The starting design was a 78-residue minibinder of two helices joined by a loop, set against a largely helical OmpH family outer membrane protein from Bacteroidales.

Target: MNKLAISASSLLLSLMALSTTSCNGTSSTEAAADANTPTAAADSDSSPSINIRYIDSDSLMTHYNLAKDFQEASMRAVSKIEGARQSKTTEIQKFAAAIEQKGRSNGYLTEASYNADMQKLQKMQSDAENYLANLSRNTENELAQQQLQLNDSIENYIKIYNASKGYDAILFKAAGVYFNPALDITSEIIEGLNARYNKVGDAK

Starting binder: GDDADEFIEEFLEKFEELNRIFFSAFRSASPHGSPRNVRLFLRLFDIAFKIFLRLIIKFIKQRVRERFRRIRRRRKRS

The two are predicted to dock like this:
């Protein structure tokens, strides 16, 4: 392998190591709490108390079908960027090979003519960089819009759900260090969210 | 078609192989496409792609410039 190939290989391997390190940071923590010992006492209704419940956002993102659809759309966007990179690399490689072939066959009679081709190659590089940067920016914008839509859908359902329950607050699990597992409504919320999602998908 | 053509083809084959490994590793580590992991991927990809293109163009500039100098030396001696 040449110095150029070794340098590019080292750079890509470094990027892969960084990516796998970050991507391997998925939640590996499982709640090991089997204790349901403390239960909210019914006798507390006569005193000022605060009714709190929590939901696990990681479980919600895994099992809510809208969140799954958004995640699939994001992976399709990544695949689109991969294809565009291949296309732009091939285009640039073909022109670079043509410049090399012309140089090898003594086709450049003046320095100005080779400079003109090199300027065209640099423009192709700049255009490819801008094109892929725009695709990346569009994907980031889609991620932001998806997050807003996801948050709105969850909040709207929670308002409906809580109208009959009367809880004072429903928190994400990450808002605290510990919650009594008896306060977990995650499965119930996921079920309701997916029931609403399925009704829309059934084209009511 | 000599050593230079083979080098460019070999370099591009290795680069495409590394890209396939990179995308495969990302998909294995983020099968659900979490927004944080996709955003990190996009940033790393933009950097790597820019560096790769700039290395190719630097190499081609150097090779063509060397040939042009050889042609000038031959014309001056003849």
């Amino acid at each position: 392998m040449n110095k150029l190939a070794i340098s590019a290989s080292s750079l890509l391997l470094s990027l892969m190591a960084l990516s796998t390190t970050s991507c391997n940071g998925t939640s590996s923590t499982e709640a090991a709490a089997d204790a349901n010992t403390p239960t909210a006492a019914a006798d507390s209704d006569s005193s000022p108390s605060i009714n709190i419940r929590y939901i696990d956002s990681d479980s919600l993102m895994t099992h809510y079908n809208l969140a799954k659809d958004f995640q699939e759309a994001s992976m399709r966007a990544v695949s689109k960027i991969e294809g565009a990179r291949q296309s732009k690399t091939t285009e640039i490689q073909k022109f670079a090979a043509a410049i090399e072939q012309k140089g090898r066959s003594n086709g450049y009679l003046t320095e100005a003519s080779y400079n003109a081709d090199m300027q065209k190659l640099q423009k192709m590089q700049s255009d490819a960089e801008n094109y892929l940067a725009n695709l990346s920016r569009n994907t980031e914008n889609e991620l932001a819009q998806q997050q807003l839509q996801l948050n709105d859908s969850i909040e709207n359902y929670i308002k409906i759900y809580n109208a009959s329950k009367g809880y004072d607050a429903i928190l994400f699990k990450a808002a605290g260090v510990y919650f009594n597992p008896a306060l977990d409504i995650t499965s119930e919320i996921i079920e309701g969210l997916n029931a609403r999602y399925n009704k829309v998908g059934d084209a009511k | 078609g000599d050593d230079a053509d083979e080098f460019i083809e070999e370099f591009l084959e290795k680069f495409e192989e590394l890209n396939r490994i990179f995308f495969s590793a990302f998909r294995s580590a983020s099968p659900h496409g979490s927004p944080r992991n996709v955003r990190l991927f996009l940033r790393l990809f933009d950097i790597a792609f820019k560096i790769f293109l700039r290395l190719i163009i630097k190499f081609i500039k150097q090779r063509v410039r060397e040939r042009f100098r050889r042609i000038r030396r031959r014309r001056k001696r003849s």

The binder's first helix lay against the target's N-terminal helix and its M75–R104 stretch. The second ran between that stretch and target residues Y114–L143. Phenylalanines, leucines and isoleucines supplied much of the contact, with salt bridges alongside. All structures and binding outcomes here were computed, not measured.

## Variant 1

The D5Q, E16R, S30D variant was predicted to bind about as well as the starting design. Binder positions 5 and 16 gave up salt bridges to target R104 and R85, while the new R16 hydrogen-bonded to target T90. Either those bridges mattered little or other changes compensated. The start remained the running best.

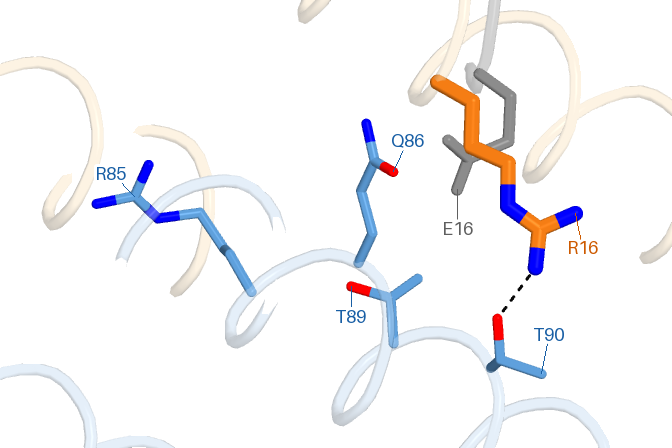
E16R near target R85 and T90, with the old side chain gray, the new one orange and target residues blue. These views use one predicted model apiece and draw its polar contacts as dashes; the text follows the consensus of the predictions, so the two can differ.

## Variant 2

In silico, R27N lowered affinity. The binder's arginine had rested against target M75 and hydrogen-bonded to S79, and the variant yielded no reliable model. Variant 1 had lost that hydrogen bond without net cost, so the shorter asparagine may chiefly have missed the packing against M75.

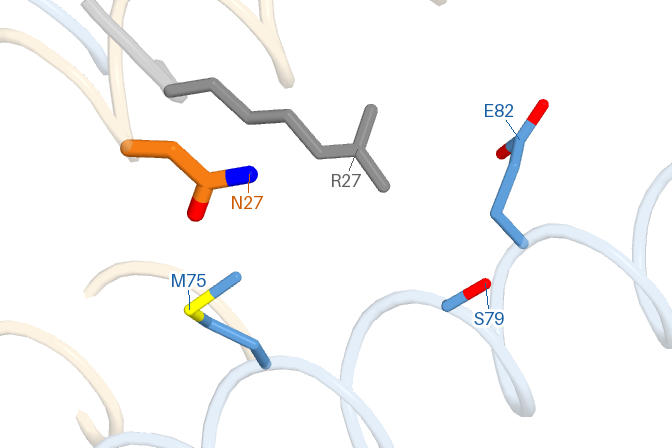
R27N beside target M75, S79 and E82.

## Variant 3

The computed verdict on L18F, R43S and L55E was weaker binding. Binder L18 had contacted target L12, and L55 had grazed target L4 and A8. Extra bulk or a new charge beside this nonpolar helix could have hurt, but no dependable structure emerged to settle it.

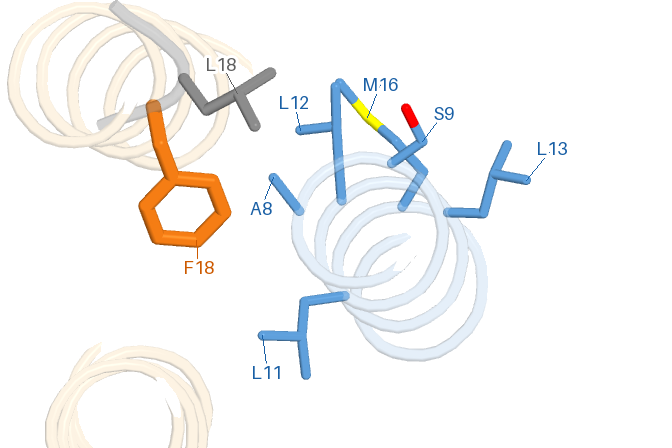
L18F near target L12, L13 and M16.

## Variant 4

The F68Q variant bound about as well in the prediction and was not kept. The binder's ring had covered target Y108, T110, E111 and Y114, whereas glutamine only brushed this patch. The salt bridge from binder R72 to target E111 also disappeared. This end of the interface apparently contributed less than its contacts suggested.

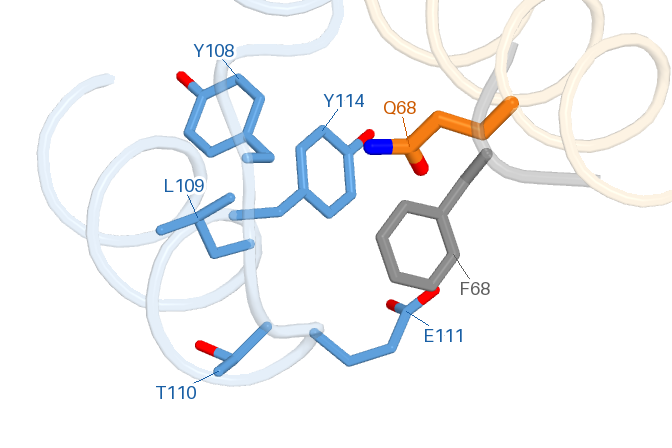
F68Q beside target Y108, E111 and Y114.

## Variant 5

Together, F23Q, F49Y and K50E were expected to lower affinity. Binder F23 had lain against target V78 and E82, and F49 against R85, A128 and L132. Both positions became more polar, while K50E put an acid beside target E129. With the placement uncertain, any of these could have been responsible.

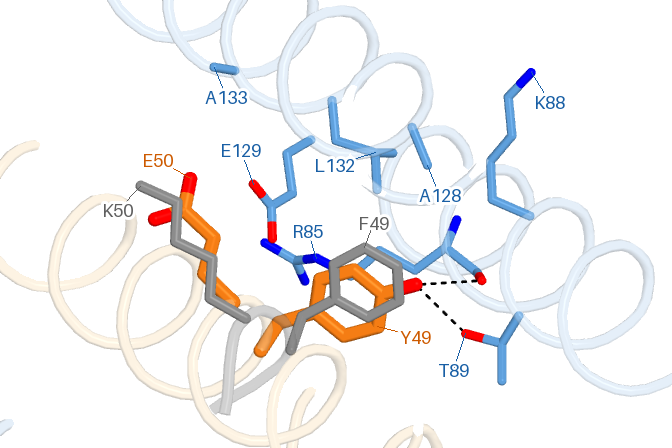
F49Y and K50E near target R85, E129 and L132.

## Variant 6

F22L, G33E and L44V were scored as neutral for predicted binding and were not carried forward. Binder position 22 went from contacting target M16 to grazing S19, position 44 switched from target S19 to L15, and the new E33 reached target T26. Smaller nonpolar residues seemed tolerable here, at least in this combination.

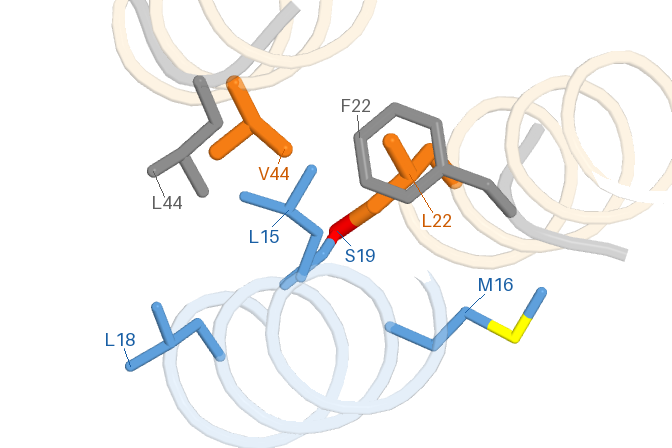
F22L and L44V beside target L15, M16 and S19.

## Variant 7

The F7S, L42Y, F49E variant was predicted to bind far worse, and its position on the target was unresolved. Serine removed the binder ring that met target L4, and tyrosine added bulk beside target T139. Glutamate put a charge where binder F49 had met target A128 and L132. Lost nonpolar contact was a plausible cause, though no replacement was isolated.

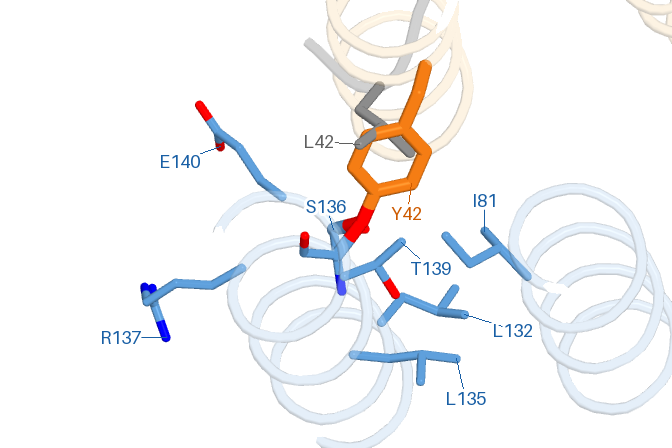
L42Y near target I81, S136 and T139.

## Variant 8

In silico, E16Y reduced affinity and left no trustworthy complex. The binder's glutamate had formed a salt bridge with target R85. Arginine had broken that bridge in variant 1 without net harm, so the likelier difficulty was fitting a rigid aromatic ring into this polar spot.

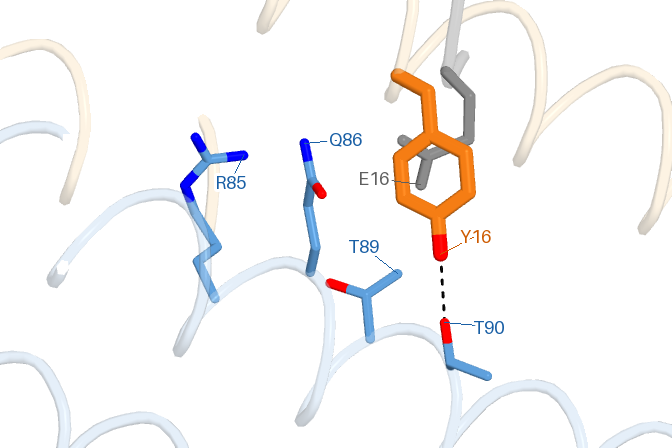
E16Y beside target R85, Q86 and T89.

## Variant 9

D2Y, E16Y and K61Y were computed to destabilize binding, again without a clear placement. Binder D2 had only skimmed target R104, while K61 had leaned on target M118 and Q122. Because E16Y was unfavorable alone, the result said little about the other tyrosines.

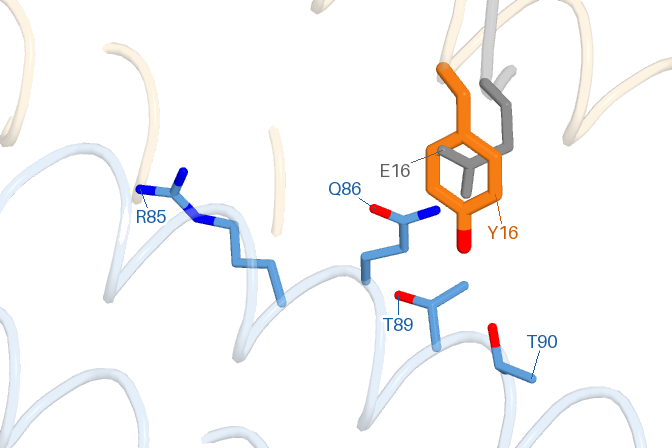
E16Y near target R85, T89 and T90.

## Variant 10

The I60V, E66I, R67Y variant was predicted to bind better and became the running best. Binder V60, though smaller, added target I99 and M118 to its contact with A96. Binder Y67 replaced a salt bridge to target E100 with a hydrogen bond and stayed against G103 and R104, removing a positive charge beside that arginine. Position 66 made no lasting contact either way. Better fit and charge relief may both have helped, although binder R63 now sat near target R104.

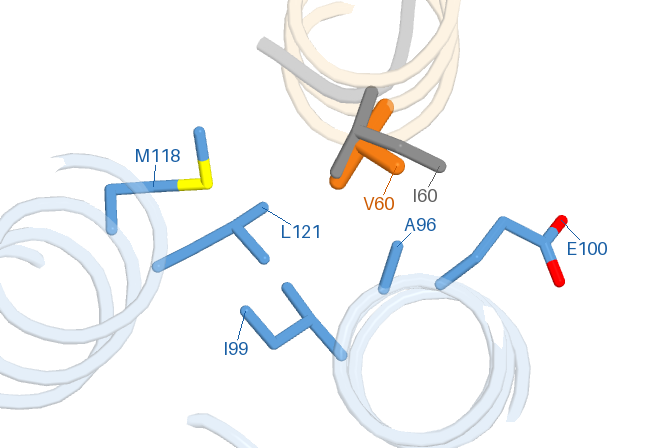
I60V among target A96, I99 and M118.

## Variant 11

Modelling indicated that I56L raised affinity, and it joined the running best. The binder's isoleucine had scarcely reached target A96, whereas leucine settled against both Q93 and A96. These side chains are equal in size, so branching farther from the backbone probably suited the surface better.

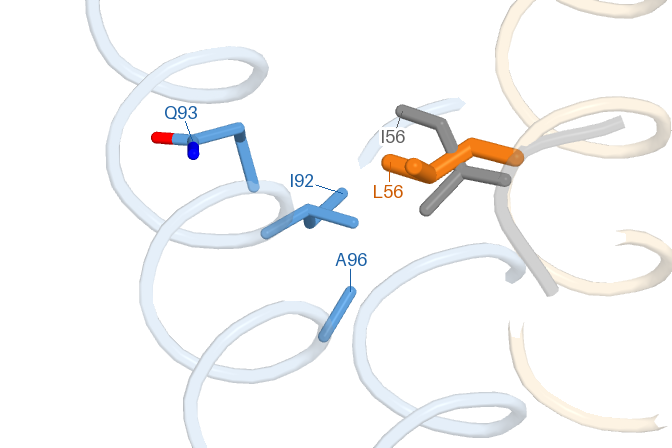
I56L beside target I92, Q93 and A96.

## Variant 12

The computed verdict on F45L was strongly stabilizing for binding, and it too was carried forward. Leucine kept the contact with target R85 and added E82. Nearby, binder V38 gained target V78, F23 gained S79 and H32 gained Q71, although some other contacts lapsed. Removing the ring may have let the helices seat more closely.

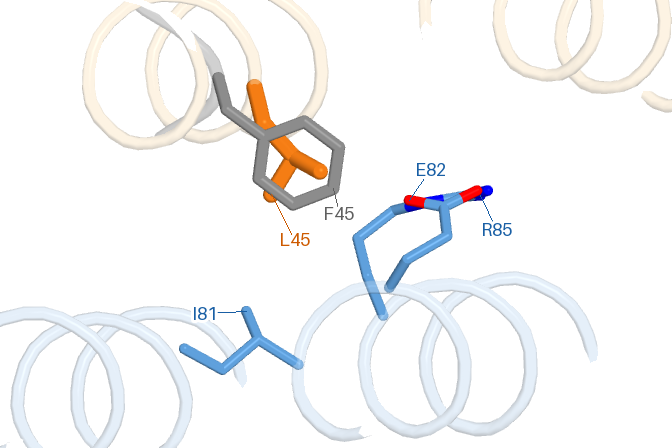
F45L beside target I81, E82 and R85.

## Variant 13

The S30K, R36G, I57V variant bound worse than the running best in the prediction. Binder V57 still met target L121 and Q125, and positions 30 and 36 held no persistent contact. Yet the binder shifted, and its F26 left target V78. Glycine may have loosened the second helix, but the local contacts did not explain the loss.

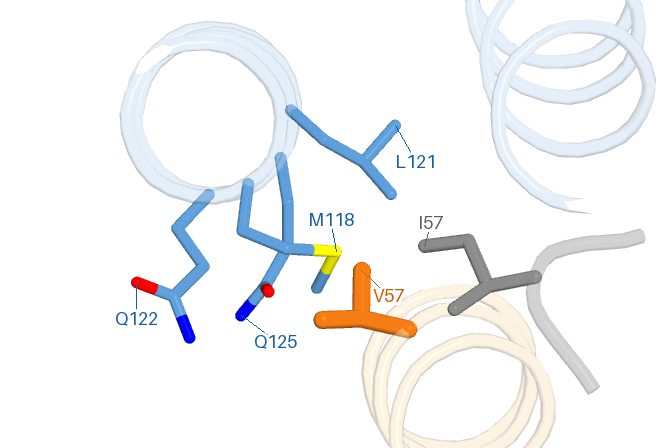
I57V near target L121, Q122 and Q125.

## Variant 14

In silico, V64H left affinity about unchanged and was not adopted. The binder's histidine retained target Y114 and added a hydrogen bond to E111, but binder F68 lost target Y108 and Y114. The gain and losses may have cancelled.

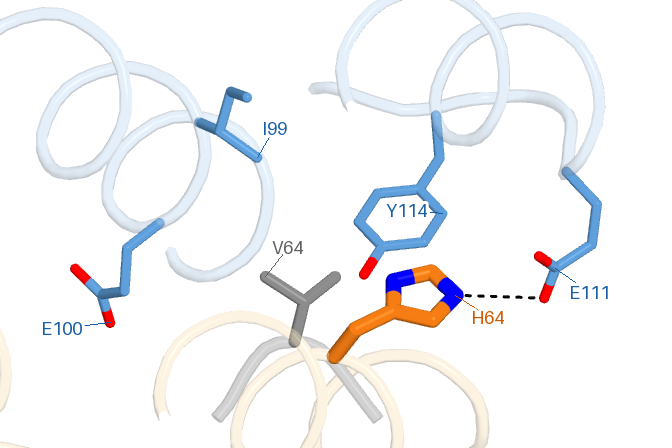
V64H beside target E111 and Y114.

## Variant 15

F26P was predicted to be severely destabilizing for binding. The binder's phenylalanine had covered target M75 and V78, while proline made no stable contact and the binder moved. Proline lacks a backbone hydrogen-bond donor, so it probably disturbed the first helix as well as vacating a nonpolar patch.

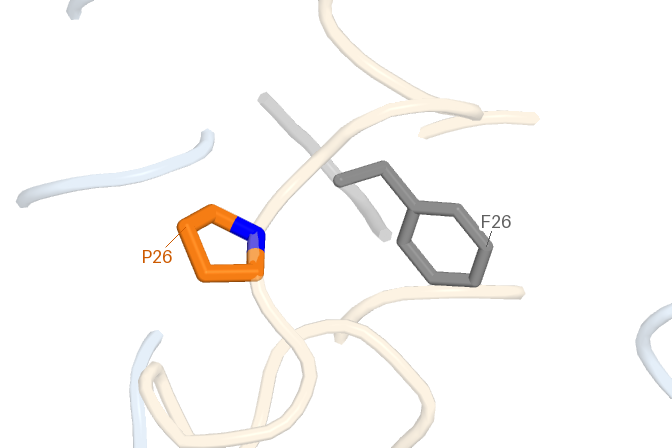
F26P, with the old binder laid onto the new pose and no target residue close enough to draw.

## Variant 16

The V38L variant was expected to bind far worse. The binder's valine had touched both target V78 and L143, but leucine kept only L143. Binder F41 also lost target V78, and H32 lost Q71. The longer side chain probably wedged apart a closely fitted region.

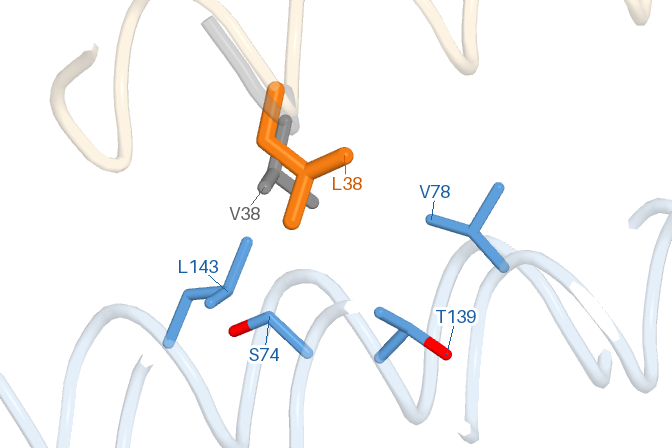
V38L among target S74, V78, T139 and L143.

## Variant 17

In silico, F26P, S30K and P31R sharply lowered affinity. Binder position 26 again lost target M75 and V78, and the binder shifted. Its K30 only grazed target D58 and T62, and R31 found no regular partner. F26P alone had caused a large predicted loss, so the loop replacements evidently offered no rescue.

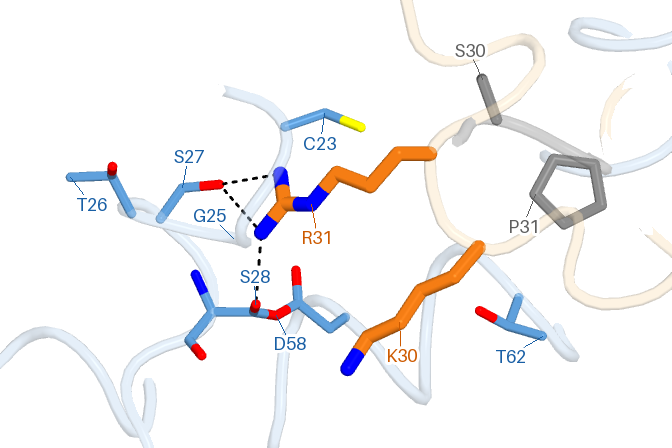
S30K and P31R near target T26, D58 and T62, with the old binder laid onto the new pose.

## The overall best

Variant 12 was the best design, carrying F45L, I56L, I60V, E66I and R67Y. Its interface was modelled with confidence, and it was predicted to bind far better than the start.

Final binder: GDDADEFIEEFLEKFEELNRIFFSAFRSASPHGSPRNVRLFLRLLDIAFKIFLRLLIKFVKQRVRIYFRRIRRRRKRS

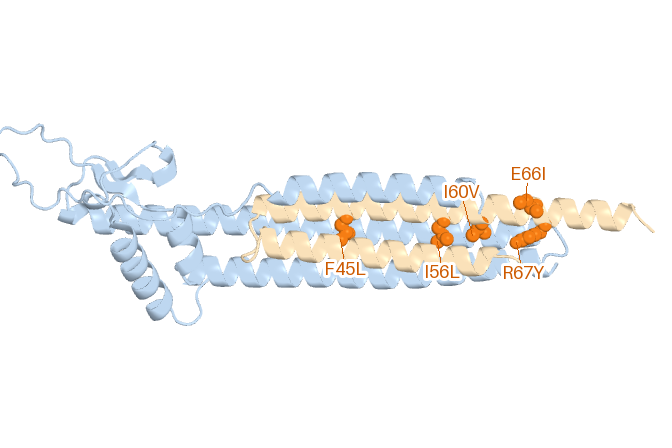
The final complex, with the target pale blue, the binder pale orange and side chains that differ from the start as orange spheres.

The predictions favored closely fitted nonpolar side chains over sheer bulk. The clearest preferences on the binder were leucine at 45 against target E82 and R85, leucine at 56 against Q93 and A96, and valine at 38 between V78 and L143. Binder F26 and R27 appeared worth keeping over target M75. Binder V60 and Y67 were favored near target E100, but only as a group with I66. Binder F23, L42 and F49 also lined the interface, though they were never changed alone.

Binder positions 64 and 68 tolerated polar side chains, and several salt bridges seemed dispensable. On the binder, the predictions argued against proline at 26, leucine at 38, asparagine at 27 and tyrosine at 16, and more tentatively against polar or charged replacements for the nonpolar residues facing this target.